# Fitting a nanobody to a RimI-like acetylase

An aspartate sat where a helix gave way to a proline-rich loop, placing a negative charge beside a run of nonpolar side chains. It belonged to our target, a ribosomal protein S18 acetylase RimI-like enzyme from Rhodobacterales. Every structure and binding effect described here was inferred by computation, and none was observed.

Target sequence: MIRDLDPQTDLAAVEALFRAAADYVDLESGAAVDGSQAASFFTDAPPGIDPATSLRLGMFAADRLIGKVDVAFGYPEAGDAYIGLMVFAPEARGSGQGVRLLREVEARARARGATRLFIAALEANAKGRAFWAREGFQPDQVFPDRDYGARRHTVHRMVKAL

Starting nanobody: QVQLVESGGALVQPGGSLRLSCAASGFTFSLYIMRWYRQAPGKEREWVAAISTGGSSTTYEDSVKGRFTISRDDARNTVYLQMNSLKPEDTAVYYCAAFLLLPYPPPSTKEKYAHWGQGTQVTVSS

Backbone model:
């Protein structure tokens, strides 16, 4: 059900998930879904962090990828883990699958010795912000007026002790 | 001024090779993911290849895997696309682009999410 994603074999599945979640891509950047979002999932990491060291998990219903998450380690500081993007297909939202995937992320991060888990939520993403708050994430820093392509966002960074 | 300047586009026969270069200035190149895109006449622009900050991870669109290689040289602020076994279907204007990582917001309100080059023409024809 939950497994590691491989850029050699799972790129198409991740692309299909972004197409199903085109509403999130539009909210974030106003971009059309193309191959670049799936590519970014496999290549993205914080500045100075090797993306080869990131955790990349997928949640499957049968053969279909219904949720994904990437986690970087060592950012913002040593001992930290940082979720890049957790996104679900619309039909998988609001069914407890986010909590299941987050618990796996927490377990994997603890196993790597991480002591804090970070996320960044767009202010405009009220459902996402509510989810992170319910799951015990606390405010850390607010970044106003950030350029996200065709959108500008206030970004709320939040943190949870592991 | 931010600039991304592609070069190396040419007319080449099927089966041939080209190396595209994209020289960057006016921003901190090492903080950006670099991507190549292409646009054939009458078609939408499509993603081709991407390389992480630091260069340790690369990804490719399926139709170019095994034929194209993206690389970067942060000391020269340059990204490359080595294109082998070229096909007529590869005919397009090729663009390089630089992107900041979205979940890691920059400290400055003037920091740009994306920078785009002007493009270089690649034509594969006998």
């Amino acid at each position: 059900m939950i497994r590691d994603l491989d850029p050699q074999t799972d790129l198409a599945a991740v692309e299909a998930l972004f197409r199903a979640a085109a509403d999130y891509v539009d909210l974030e950047s106003g971009a059309a879904v193309d191959g670049s979002q799936a590519a970014s999932f496999f290549t993205d990491a914080p500045p100075g962090i090797d993306p080869a060291t990131s955790l990349r998990l997928g949640m499957f219903a049968a053969d279909r990828l219904i949720g994904k998450v990437d986690v970087a380690f060592g950012y913002p500081e040593a001992g930290d883990a940082y979720i890049g993007l957790m996104v679900f297909a619309p039909e998988a939202r609001g069914s407890g699958q986010g909590v299941r995937l987050l618990r796996e992320v927490e377990a994997r991060a603890r196993a790597r010795g991480a002591t804090r888990l970070f996320i960044a939520a767009l202010e405009a993403n009220a459902k996402g912000r509510a989810f992170w708050a319910r799951e015990g994430f606390q405010p850390d820093q607010v970044f106003p007026d950030r350029d996200y392509g065709a959108r500008r966002h206030t970004v709320h960074r939040m943190v949870k002790a592991l | 001024q931010v600039q991304l300047v592609e070069s190396g586009g040419a007319l080449v026969q099927p089966g041939g090779s080209l190396r595209l270069s994209c020289a960057a200035s006016g921003f901190t190149f090492s903080l950006y993911i670099m991507r190549w895109y292409r646009q054939a006449p009458g078609k939408e622009r499509e993603w081709v290849a991407a390389i992480s900050t630091g260069g340790s991870s690369t990804t490719y669109e399926d139709s170019v895997k095994g034929r194209f290689t993206i690389s970067r040289d942060d000391a020269r602020n340059t990204v490359y696309l080595q294109m082998n076994s070229l096909k007529p279907e590869d005919t397009a204007v090729y663009y390089c682009a630089a992107f900041l990582l979205l979940p890691y917001p920059p400290p400055s309100t003037k920091e740009k999410y994306a920078h785009w080059g002007q493009g270089t023409q690649v034509t594969v024809s006998s």

Numbered sequentially along each chain, with no antibody scheme, that aspartate was target D44. The binder's CDR2 lay against the helix ending at T43 and reached toward D50 and P51. Its CDR3 ran past D44, across strand residues Y82 and G84, and on to R146 and Y148. Each trial made one or more swaps in the binder and was ranked against the running best.

## The helix face and the neighbouring strands

Trial 1 made the swap T59Y in CDR2, and the modelled interface deteriorated. Threonine had rested against A39 and T43 of the target helix, whereas the tyrosine variant could not be placed reliably. The ring may have been too bulky there.

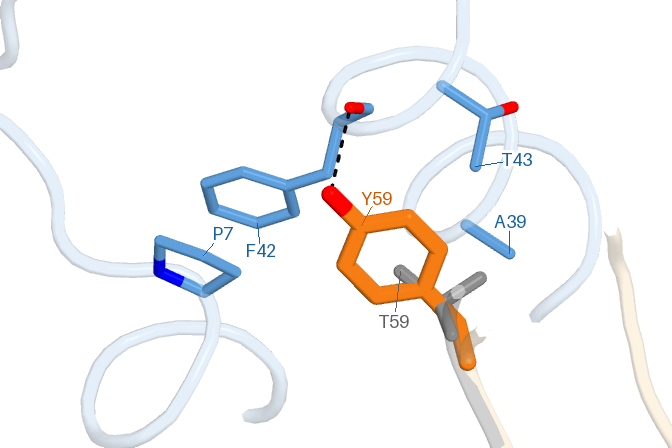
T59Y near target A39, F42 and T43, with the old side chain in gray, the new one in orange and target residues in blue. In every panel, a dashed line is a polar contact in that particular model; the description keeps to bonds found in a majority of the models.

Trial 2, P105F in CDR3, was predicted to be harmful. Proline had lain against target F143 and R146, and its replacement left no dependable pose. Phenylalanine both adds bulk and frees the backbone, and either might have unsettled the loop.

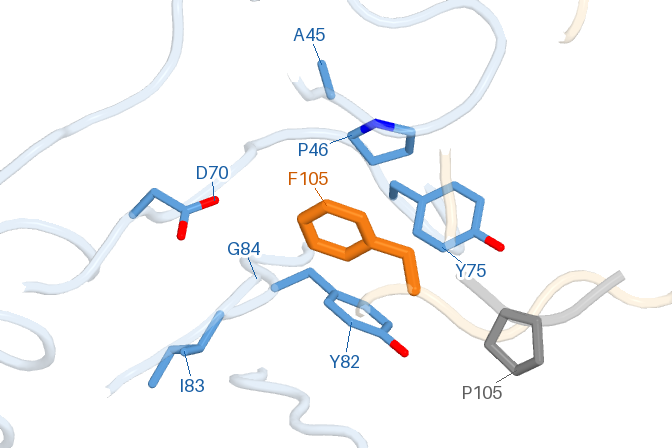
P105F laid onto the earlier design's pose, with target P46, D70, Y75 and Y82.

## Along the proline-rich loop

With T53L in CDR2, trial 3, computed binding went up. Threonine had only grazed target A45, P46 and P51, while leucine settled against P47, which binder L31 gave up. A longer nonpolar side chain plausibly suited the proline ring. The swap entered the running best.

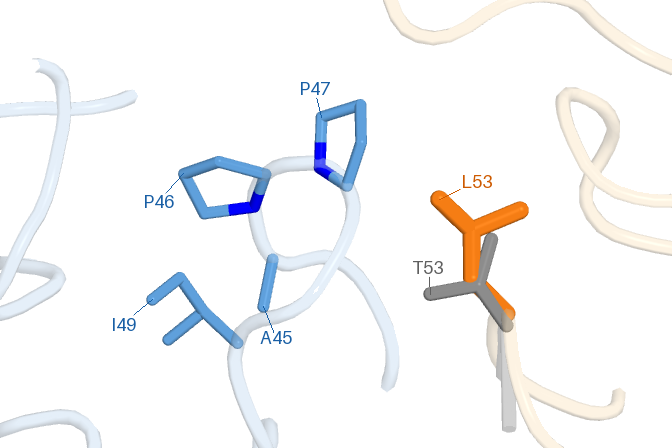
T53L beside target A45, P46, P47 and I49.

Trial 4 introduced Y104F in CDR3, and computed binding went down sharply. Tyrosine had nestled among target A45, P46, Y75 and Y82, but the variant's placement was uncertain. Since only a hydroxyl was removed, that group seemed important, although the tyrosine's contacts at this stage did not show why.

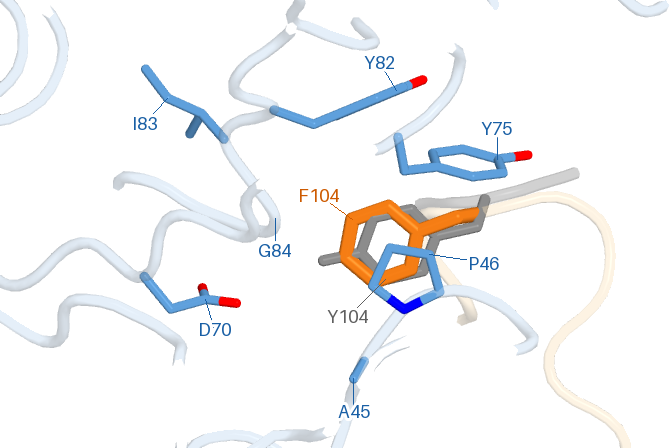
Y104F among target A45, P46, D70, Y75 and Y82.

Trial 5, I33Y + T59A + P103M, changed one residue in each CDR and was predicted to be harmless, though no better. Binder Y33 leaned on target D44, which isoleucine had merely brushed, and A59 touched A39 where threonine had touched T43. Methionine kept proline's contact with target G84 and added D44, but lost a backbone hydrogen bond to Y82. Nearby, binder Y104 left Y75, met A72 and G84, and hydrogen-bonded to D70. Gains and losses may have cancelled, and the swaps were not kept.

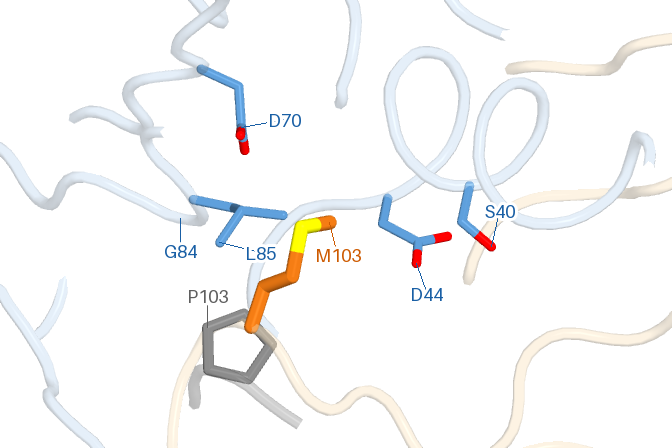
P103M with target D44, D70 and G84.

## CDR2 at the end of the helix

In trial 6, T59W, the modelled interface deteriorated badly. Threonine had sat against target T43, and tryptophan yielded no trustworthy pose. That it fared even worse than tyrosine suggested limited room against the helix.

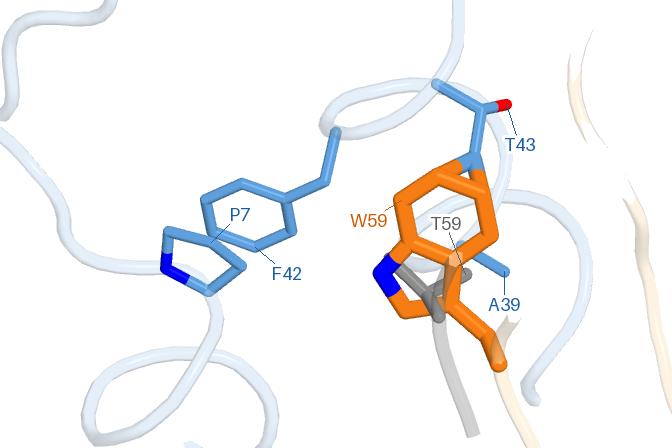
T59W near target P7, A39, F42 and T43.

Trial 7, S57L, left computed binding about level. Serine had hydrogen-bonded to the backbone of target F42 and touched T43 and P51. Leucine held P51 and reached A52, but let go of the helix. It looked like an even trade, and serine stayed.

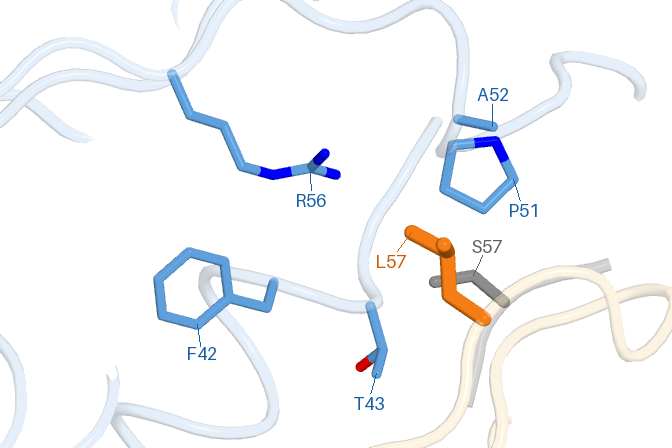
S57L between target F42, T43, P51 and A52.

## CDR3 from D44 to Y148

Trial 8, L101S, was predicted to be helpful. Leucine had pressed against target D44, while serine only skimmed D44 and A45. Binder Y104 now met D44 and A72 and formed a hydrogen bond to D70. Removing a greasy side chain from beside a charge may have let the tyrosine seat better. S101 was carried forward.

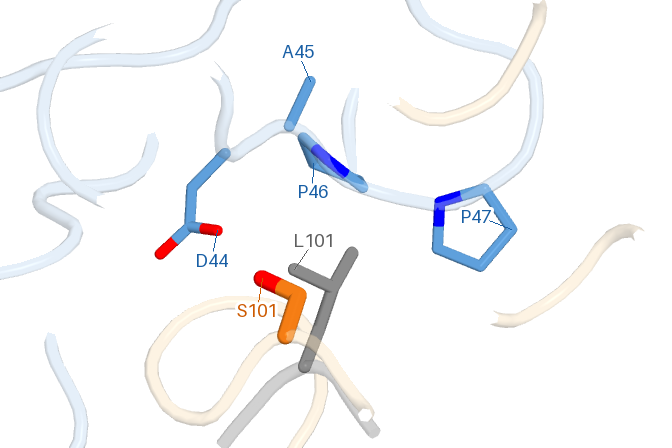
L101S alongside target D44, A45, P46 and P47.

Trial 9 combined L102R + T109L + E111H, all in CDR3, and computed binding went far down. Binder L102 had lain against target E28 and Y148, T109 against R146, and E111 at the fringe of D147. Arginine near a glutamate might sound attractive, but no reliable pose emerged, and the loss could not be assigned to any one swap.

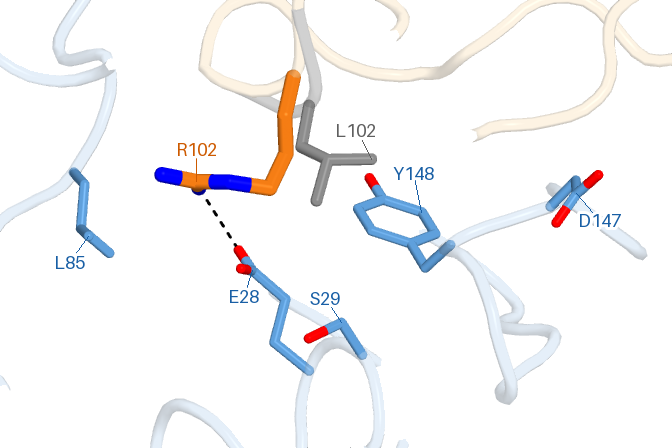
L102R near target E28, D147 and Y148.

## Between F42 and P51

Under trial 10's S56F + T59H + L102I, the modelled interface deteriorated. In CDR2, phenylalanine exchanged serine's hydrogen bond to target D50 for packing along I49, D50 and P51. Histidine left threonine's contact with A39 for P7, F42 and T43, and bonded to the F42 backbone. Binder S57 lost its own bond to that backbone, along with T43 and P51, although L53 regained a lapsed contact with P47. In CDR3, isoleucine kept leucine's partners. Histidine may have displaced S57, but the trial did not isolate it.

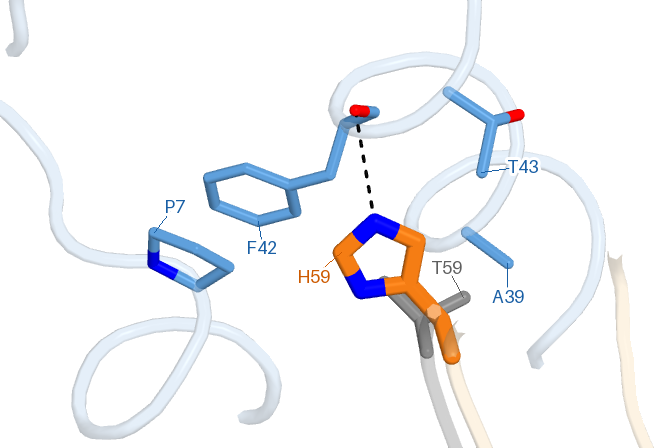
T59H with target P7, A39, F42 and T43.

Trial 11 was S57I, and the modelled interface improved greatly. Isoleucine gave up serine's hydrogen bond but fitted against target F42, T43, P51 and A52. It thus bridged helix and loop, where leucine had held only the loop, perhaps because isoleucine branches closer to the backbone. Elsewhere, binder I33 gained T43, S101 closed on D44 with a hydrogen bond, and R35 slipped off S36. This became the running best.

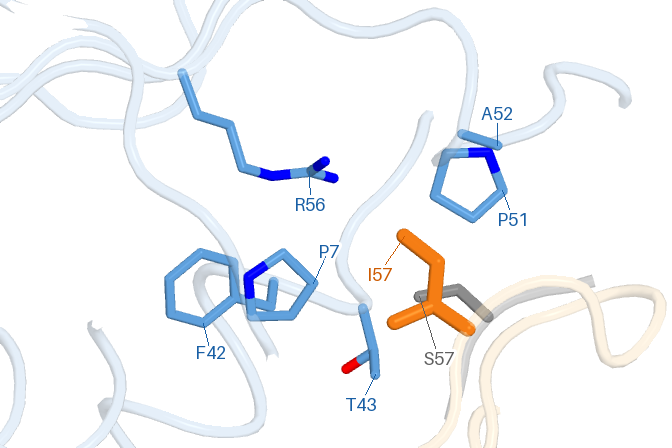
S57I among target F42, T43, P51 and A52.

## Around P47 and the aspartates D44 and D70

Trial 12 brought S52G + L53T + P106N, and computed binding went up. In CDR2, glycine loosened serine's contact with target T43, and position 53 returned to threonine, grazing the loop as lightly as leucine by then did. In CDR3, asparagine preserved proline's backbone hydrogen bond to target R146 and reached P47, while binder P107 gained F143. The new contacts lay in CDR3, but no swap could be credited alone. All three were kept.

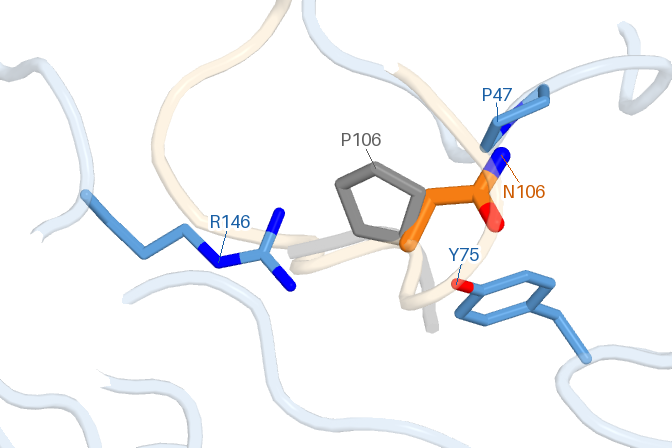
P106N with target P47, Y75 and R146.

Trial 13, P103K, was predicted to be harmful. Lysine retained proline's contacts with target D44 and G84 and added salt bridges to D44 and D70. However, binder S101 lost a hydrogen bond to the A45 backbone, N106 left P47, and Y104 traded D44 for Y75. The charge pairs perhaps failed to repay those shifts and the cost of stripping water from lysine.

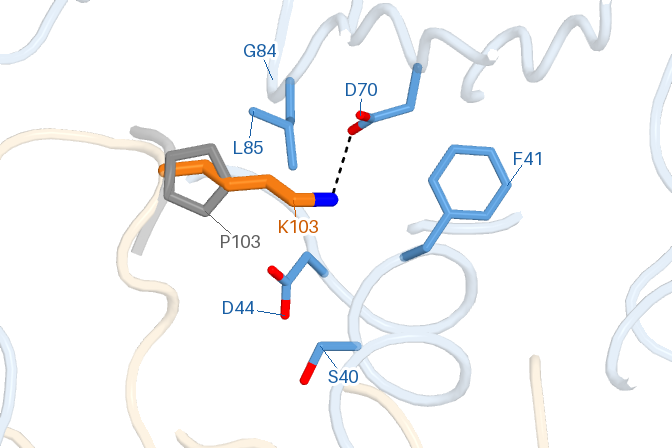
P103K near target D44, D70 and G84.

With Y104S in trial 14, the modelled interface deteriorated severely. Tyrosine had spanned target D44, A45, P46, A72, Y82 and G84 while bonding to D70, and serine reached only P46 and Y82. Binder S101 and L102 lost hydrogen bonds to D44 and Y148, respectively, and P103 left D44, though L31 recovered P47. The tyrosine apparently braced its neighbours as well as filling its own pocket.

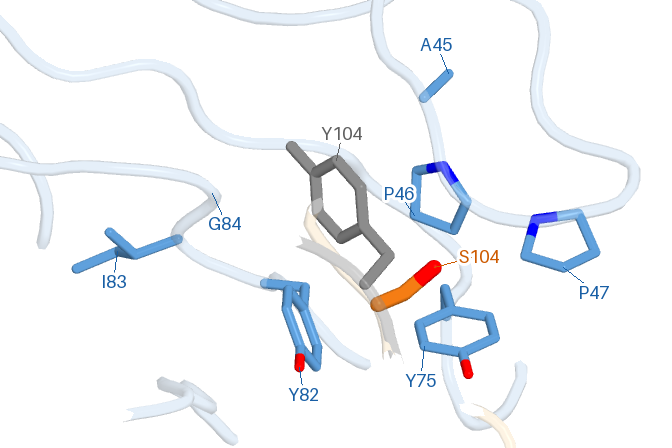
Y104S among target A45, P46, Y82 and G84.

Trial 15, S101G, sent computed binding steeply down. Serine had hydrogen-bonded to target D44 and the A45 backbone, whereas glycine scarcely reached D44. Binder P103, P105 and N106 lost D44, A120 and P47, respectively, although P103 regained its bond to Y82 and Y104 touched Y75. The missing hydroxyl, a more flexible backbone, or both could have been responsible.

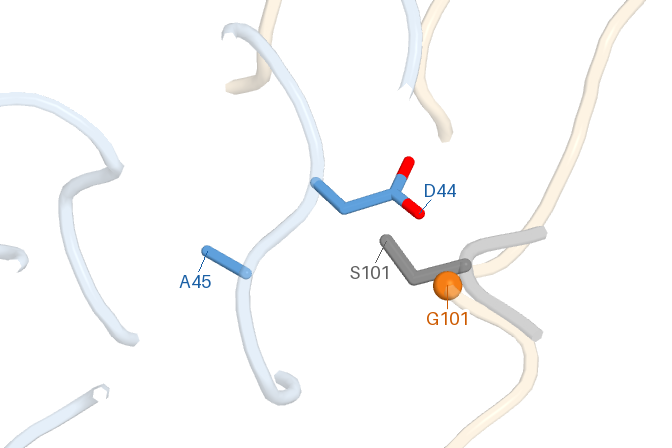
S101G beside target D44 and A45.

## The whole interface

The overall best came from trial 12 and differed from the start by S52G + S57I + L101S + P106N. It ranked far above the starting design, with a confidently predicted interface.

Its sequence: QVQLVESGGALVQPGGSLRLSCAASGFTFSLYIMRWYRQAPGKEREWVAAIGTGGSITTYEDSVKGRFTISRDDARNTVYLQMNSLKPEDTAVYYCAAFLSLPYPNPSTKEKYAHWGQGTQVTVSS

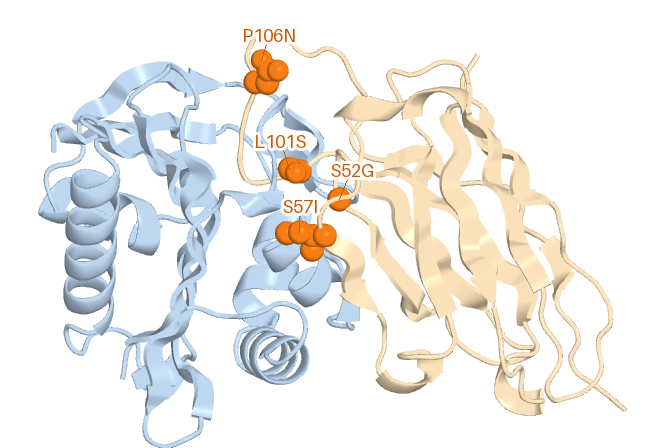
The final complex, with the target in pale blue, the binder in pale orange and side chains that differ from the start as orange spheres.

What did this target want? In CDR3, the predictions favored tyrosine at binder position 104, with its ring between the target's loop and strands and its hydroxyl available to D70. At 101 they preferred a small hydrogen-bonding side chain facing D44, with serine ahead of both leucine and glycine. In CDR2, they favored isoleucine at 57, nonpolar and shaped to touch helix and loop together. Binder R35 and W47 supported these along the helix, as did S56 at target D50 and the backbone hydrogen bonds from CDR3 to target R146, D147 and Y148.

The predictions argued against large rings at binder position 59, phenylalanine in place of P105, lysine in place of P103, and trimming Y104. Even beside two aspartates, they favored well-fitted neutral hydrogen-bonding groups over an added positive charge.